Changing a nanobody against L-2,4-diaminobutyric acid acetyltransferase

The target is L-2,4-diaminobutyric acid acetyltransferase from Bacillales: MMLEEVDIRPPSERDGGDMWRAARDAGTLDVNTPYSYLLLGKHFGGTCAVAKRGGKTVGFVTGFRPPGKPDTWFVWQIGVDAEARGQGIGRRLLEHVLGRSDNADIRYLEATVSPSNAASRSLFFGLARSLGLDCEISAGFPAELFPDGAHEKEELYRIGPFTYQP

The starting nanobody, numbered sequentially rather than by an antibody scheme: EVQLVESGGGLVQPGGSLTLSCAASGFTFDFYAMAWYRQAPGKKRELVAGILRAGIIGYMDSVKGRFTISRDNAKNSVYLQMNSLRAEDTAVYYCARLDSESIDSDEFDHWGQGTLVTVSS

Folding the sequences together gives this model.
């Protein structure tokens, strides 16, 4: 079996437009302003990734280390284009970020996941299970904090601690 | 044909050490996450330790600090160093490869035959 060649790398600001498009086309993500994806590419490339196939962005992950929890990678968004799903690209995006040498001091992954988002739940539970870890679920953002009242609550998923083979 | 062959099991006294090895063949080893599972008599199979393709490692709580998983991509091998062994570590230990065909899968798609570890005085 051979997957089409998929290259995963940190974004720069030049990838911001493609990340925005991928978020829009995912159909399941809040689409932030294009400006936000430019900022993430420019300043947070070390904790973000883009997946490219034939020069086209087919998936991405955005995230950061919260200032109060520098051993934690908070995953903001992860999206894979419909035609590229089912090929492990979401998992590979997470692994690529965690596997970078500059990220070897990360011990925990966090994300917020809405209860209706089965794909994200499966992704994070699968990662935790492959490492013999539990995925802890706790309160994240209750629905009442969202101003227009239409947003499902977000539960906090936490996986760790990781270690790294030298 | 994918093959995973475990070795290194045996009888050891409490507090002792063993190193398990798993030789892999028939696939591109460094593209896959690998794991050690164990199954004690009458119990469910449980994941002991996992190692992702980039060397990211996790352990179940009861073995953390005592067991070390590692991989050698040049030798297509994964290892489990078991120190400070306890009676409750007695089990058949299996090497496993993660199913790479689905992001939803938490099941490994290939297993070795297992190697028995018995911790008894």
């Amino acid at each position: 079996m051979m997957l089409e060649e998929v290259d995963i790398r940190p974004p720069s600001e030049r990838d911001g437009g493609d990340m925005w498009r991928a978020a829009r086309d995912a159909g399941t993500l809040d689409v932030n302003t294009p400006y936000s994806y430019l900022l993430l590419g420019k300043h947070f490339g070390g904790t973000c990734a883009v997946a490219k196939r034939g020069g086209k962005t087919v998936g991405f992950v955005t995230g950061f280390r919260p200032p109060g929890k520098p051993d934690t990678w908070f995953v903001w968004q992860i999206g894979v284009d419909a035609e590229a799903r089912g090929q492990g690209i979401g998992r590979r995006l997470l692994e690529h970020v965690l596997g970078r040498s500059d990220n070897a001091d990360i011990r925990y992954l966090e994300a917020t996941v809405s209860p209706s988002n089965a794909a994200s739940r499966s992704l994070f539970f699968g990662l935790a299970r492959s490492l013999g870890l539990d995925c802890e679920i706790s309160a994240g953002f209750p629905a009442e904090l969202f101003p227009d009242g239409a947003h499902e609550k977000e539960e906090l998923y936490r996986i760790g601690p990781f270690t790294y083979q030298p | 044909e994918v093959q995973l062959v475990e070795s290194g099991g045996g009888l050891v006294q409490p507090g002792g050490s063993l190193t398990l090895s798993c030789a892999a063949s028939g696939f591109t080893f460094d593209f896959y996450a690998m794991a050690w599972y164990r199954q004690a008599p009458g119990k469910k199979r449980e994941l002991v330790a996992g190692i992702l393709r980039a060397g990211i490692i996790g352990y179940m709580d009861s073995v953390k600090g005592r067991f070390t998983i590692s991989r050698d991509n040049a030798k297509n091998s994964v290892y489990l160093q078991m120190n400070s062994l306890r009676a409750e570590d007695t089990a058949v230990y299996y090497c496993a490869r993660l199913d790479s065909e689905s992001i939803d899968s938490d099941e490994f798609d290939h297993w070795g035959q297992g190697t028995l570890v018995t911790v008894s005085s």

All structures and outcomes here are computed predictions about the interface, not measurements.

Step 1. Binder G50, in CDR2, grazes target S130 and L131, while S100, in CDR3, has no steady contact. Is G50Y with S100R positive, negative or null for predicted affinity?

Result: Negative, most likely. The variant cannot be placed reliably, so the starting design remains the current lead. Tyrosine may crowd the space beside target L131, but either change could be responsible.

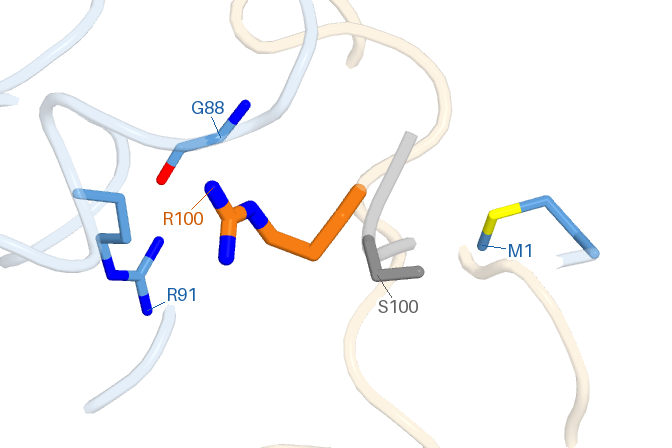
S100R overlaid on the earlier pose, with the old side chain gray, the new one orange and target M1, G88 and R91 blue. Only one of the repeated predictions is pictured each time, with dashes for its possible hydrogen bonds; the discussion ignores those that don't recur across predictions.

Step 2. In CDR2, binder R53 sits near the similarly charged target R92, and G58 brushes target L131. What do R53G and G58L do to complex formation?

Result: Complex formation is predicted to be disfavored, and no dependable pose emerges. Any relief of charge repulsion may be outweighed by a floppier loop or by leucine's bulk.

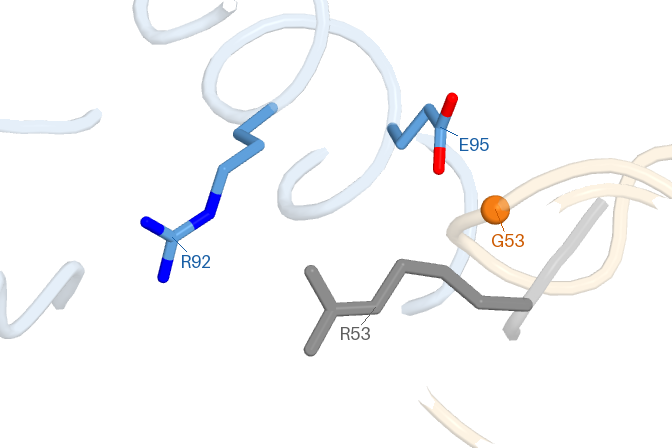
R53G overlaid on the earlier pose, near target R92 and E95.

Step 3. Binder F108, in CDR3, lightly touches target S130. True or false: F108G weakens predicted binding.

Result: True, modelled binding is weaker, and the pose is uncertain. So slight a contact hardly explains this; perhaps the ring supports the shape of CDR3, which glycine would loosen.

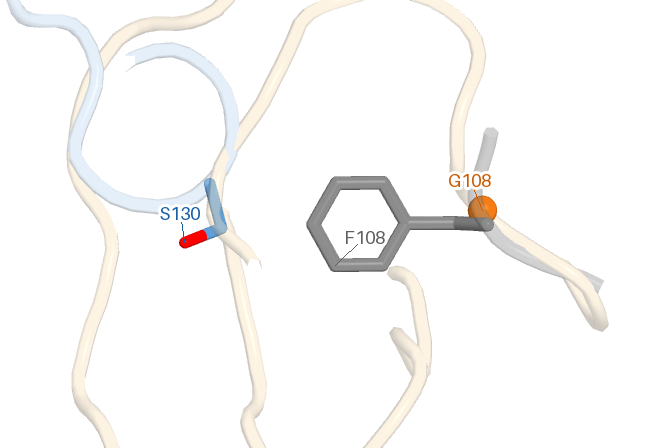
F108G overlaid on the earlier pose, beside target S130.

Step 4. In CDR2, binder L52 rests against target E95 and L131, and G55 shares a backbone hydrogen bond with target Q165. True or false: L52I with G55T would boost predicted affinity.

Result: False; predicted affinity goes down, with no trustworthy pose. Both new residues branch close to the backbone, and either might distort the loop.

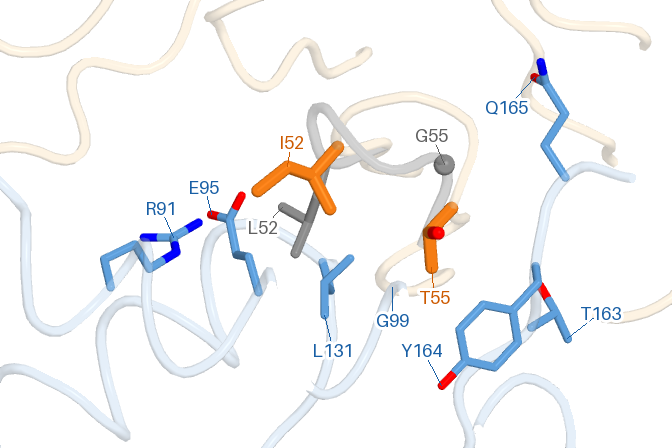
L52I and G55T overlaid on the earlier pose, near target E95, L131 and Q165.

Step 5. Binder I56, in CDR2, nestles among target L98, G99, F162 and Y164. After I56T, is the binder expected to bind more or less avidly?

Result: Less avidly, the prediction suggests. The new contacts are uncertain, but smaller, polar threonine probably fills this hydrophobic patch poorly.

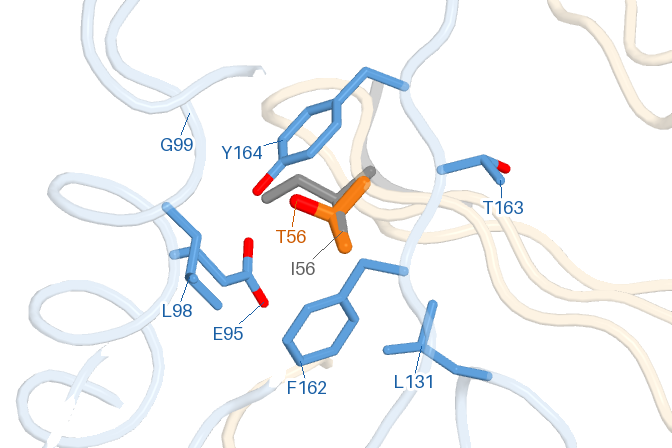
I56T overlaid on the earlier pose, among target L98, G99, F162 and Y164.

Step 6. Binder I56 occupies that same patch, and D106, in CDR3, forms a salt bridge with target R129. Does the variant with I56R and D106I outperform the current lead at predicted binding?

Result: No, it is predicted to underperform and lacks a reliable pose. Burying a charge and removing a salt bridge are both plausible costs.

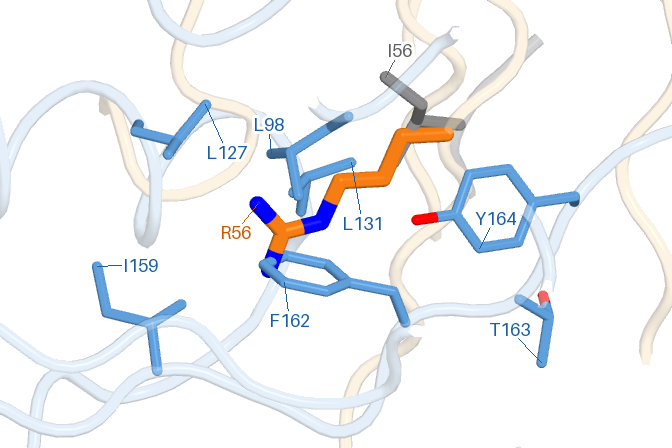
I56R overlaid on the earlier pose, among target L98, L127, L131 and F162.

Step 7. Binder L52 lies against target E95 and L131, and binder G58 just reaches the latter. Rate L52E with G58L as positive, negative or null for predicted affinity.

Result: Negative, most likely, with no convincing placement. Glutamate may repel target E95. G58L also appears in step 2, but neither step isolates it.

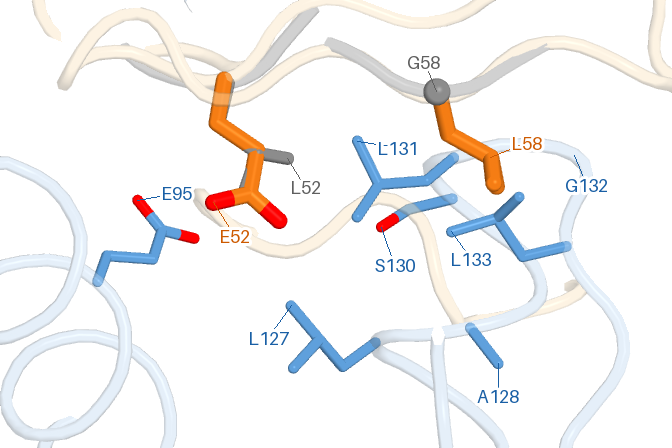
L52E and G58L overlaid on the earlier pose, near target E95, S130 and L131.

Step 8. Binder I57, in CDR2, pairs its backbone with target T163 and leans on target Q165. Binder L98, in CDR3, skims target R91. Predict the effect of I57K with L98T on complex formation.

Result: Complex formation is predicted to be disfavored, and the pose is unresolved. Lysine may hold the paired backbone less firmly than a beta-branched residue, or threonine may unsettle CDR3.

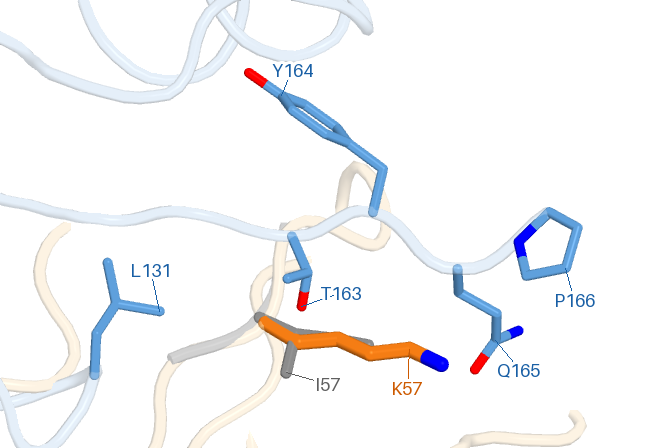
I57K overlaid on the earlier pose, beside target T163, Y164 and Q165.

Step 9. Binder S100 and D104, both in CDR3, make no lasting target contact. True or false: S100P with D104E makes for a weaker predicted binder.

Result: False, it is predicted to bind more strongly and becomes the current lead. Binder P100 rests on target L3, while E104 has no steady partner. Proline may add nonpolar contact and stiffen the loop, though the credit cannot be divided.

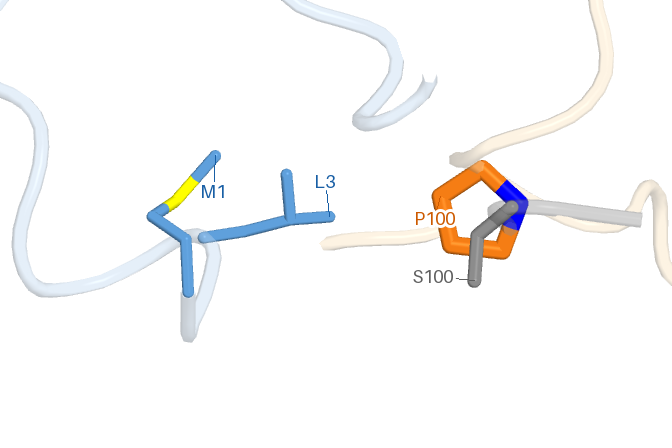
S100P, with target M1 and L3.

Step 10. Binder I57 bonds to the backbone of target T163 and lies against that residue and target Q165. Binder S105, in CDR3, contacts target R129. True or false: I57Y with S105Y would raise predicted affinity.

Result: False; predicted affinity falls sharply. No reliable pose shows why, but either site may lack room for an aromatic ring.

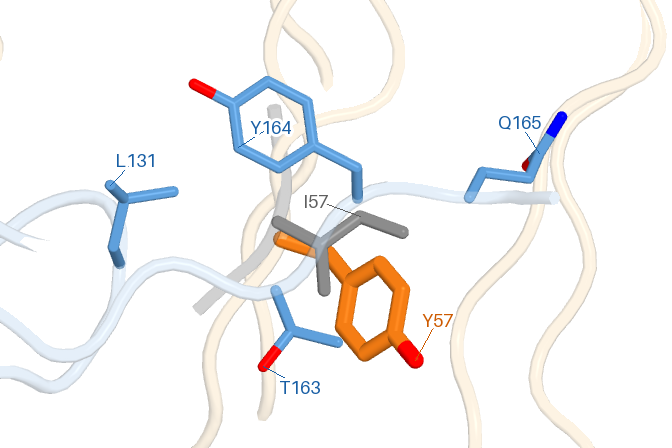
I57Y, with target L131, T163, Y164 and Q165.

Step 11. Binder Y59, in CDR2, shares a backbone hydrogen bond with target L131, and binder E104 has no regular partner. After Y59T and E104Q, is modelled binding more or less avid?

Result: Apparently neither; predicted binding is about the same, and the current lead stays. Binder T59 keeps the backbone bond, suggesting that it does not need the ring. Binder Q104 grazes target S122, while binder I56 and I57 lose contact with target G99 and Q165, respectively.

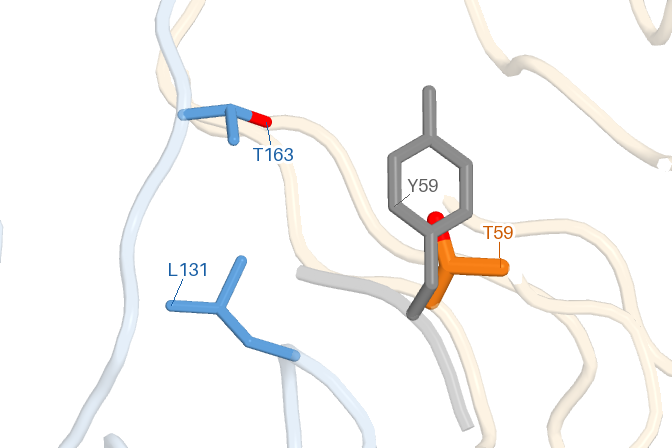
Y59T, with target L131 and T163.

Step 12. Binder R53 lies near the positive target R92, and Y59 pairs with the backbone of target L131. Does R53L with Y59R beat the current lead at predicted binding?

Result: No, it is computed to underperform. Binder L53 only brushes target E95, while R59 keeps the backbone bond and adds a hydrogen bond to target T163. The same contacts with target G99 and Q165 vanish as in the neutral step 11, so the contacts do not explain the decline.

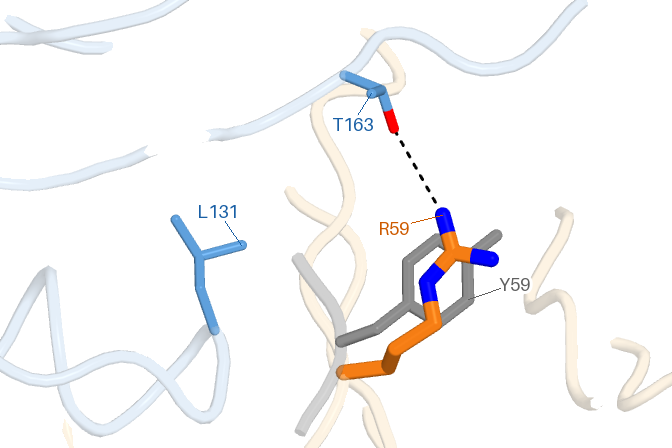
Y59R, with target L131 and T163.

Step 13. Binder I56 sits against target L98, G99, F162 and Y164. Rate I56L as positive, negative or null for predicted affinity.

Result: Negative, most likely. Leucine keeps target L98 and F162 and gains L131, but loses G99 and Y164. Binder I103 and E104 newly touch target G88 and S122, respectively, without making up the difference. Alongside I56T, this suggests that shape matters here as well as hydrophobicity.

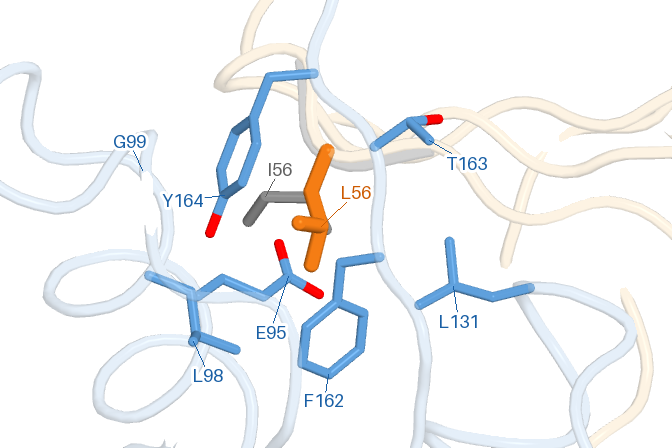
I56L, with target L98, G99, L131, F162 and Y164.

Step 14. Binder I57 contacts target T163 and Q165, with a backbone bond to the former. Binder I103, in CDR3, skims target S122. How do I57T and I103G affect complex formation?

Result: Complex formation is predicted to be favored, and both changes enter the current lead. Binder T57 keeps the backbone pairing and adds hydrogen bonds with target T163 that involve the side-chain hydroxyls. Binder G103 grazes target S122 and G126, binder E101 gains contact with target G86, and binder I56 loses target G99. Threonine plausibly suits its polar neighbor while preserving beta branching, but glycine may also help by letting CDR3 settle.

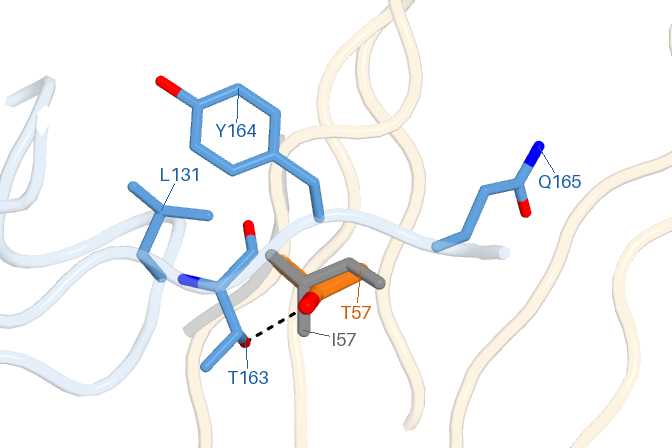
I57T, with target L131, T163, Y164 and Q165.

Step 15. Binder Y32, in CDR1, has no consistent target contact. True or false: Y32W weakens predicted binding.

Result: False, modelled binding strengthens, and the change joins the current lead. Binder W32 also lacks a steady contact, yet target R129 gains hydrogen bonds with binder framework residue Y37 and the backbones of binder G103 and S105. The larger ring probably acts indirectly, perhaps by positioning CDR3.

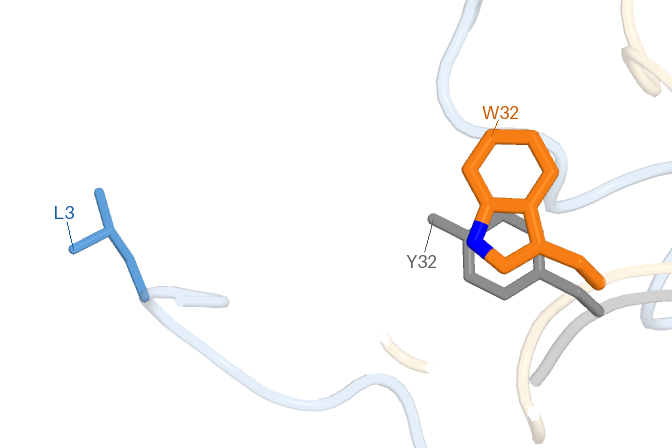
Y32W, with target L3.

Step 16. Binder L52 rests on target E95 and L131, and the backbone of binder S105 hydrogen-bonds to target R129. True or false: L52F with S105E would boost predicted affinity.

Result: False; predicted affinity drops steeply. Binder F52 keeps its neighbors and also reaches target L127 and S130, while binder L47 and I56 gain contact with target L131 and G99, respectively. However, binder E105 only grazes target R129, which also loses its hydrogen bond with binder Y37 and its salt bridge with binder D109. Disrupting this network probably outweighs the added packing, though either change could cause it.

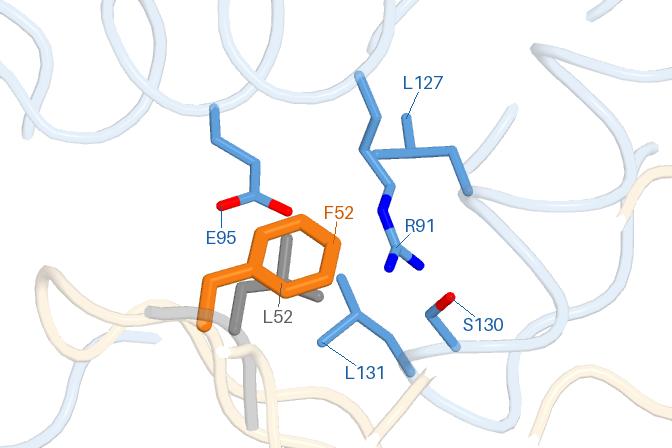
L52F, with target E95, L127, S130 and L131.

The best design is the lead from step 15, carrying Y32W, I57T, S100P, I103G and D104E. It is predicted to bind far better than the start, with a confidently modelled interface.

Its sequence: EVQLVESGGGLVQPGGSLTLSCAASGFTFDFWAMAWYRQAPGKKRELVAGILRAGITGYMDSVKGRFTISRDNAKNSVYLQMNSLRAEDTAVYYCARLDPESGESDEFDHWGQGTLVTVSS

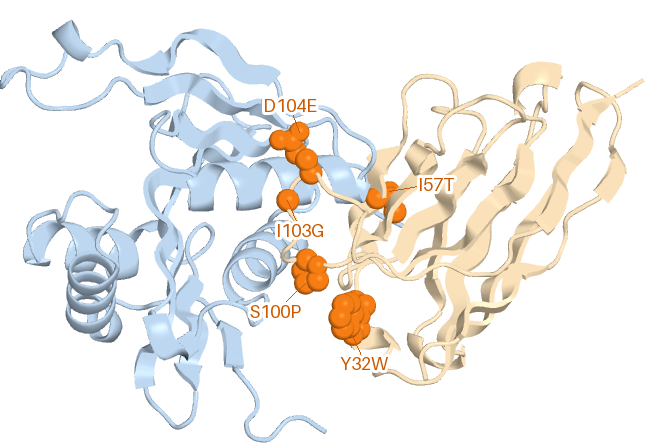
The whole final complex, with the target pale blue, the binder pale orange and side chains that differ from the start as orange spheres.

For this target, the predictions favor a CDR2 whose backbone at binder G55, T57 and Y59 pairs with target Q165, T163 and L131, respectively. Isoleucine is the best residue tried at binder position 56, against target L98, L131, F162 and Y164. Evidence from paired changes also favors a small, beta-branched hydrogen-bonding residue at binder position 57 and leucine at 52, while 59 appears to tolerate threonine.

They also favor surrounding target R129 with binder Y37, the acidic D109 and the backbones of G103 and S105, apparently helped by tryptophan at 32. Proline at binder position 100 and phenylalanine at 108 may hold CDR3 in shape, and binder E104 ends up in a salt bridge with target R121.

The predictions argue against polar or charged residues at binder position 56 and against extra packing at the expense of the target R129 network. Less certainly, since these changes come in pairs, they discourage added bulk at binder positions 50, 55, 57, 58 and 105, and replacing binder R53 merely because a like charge is nearby.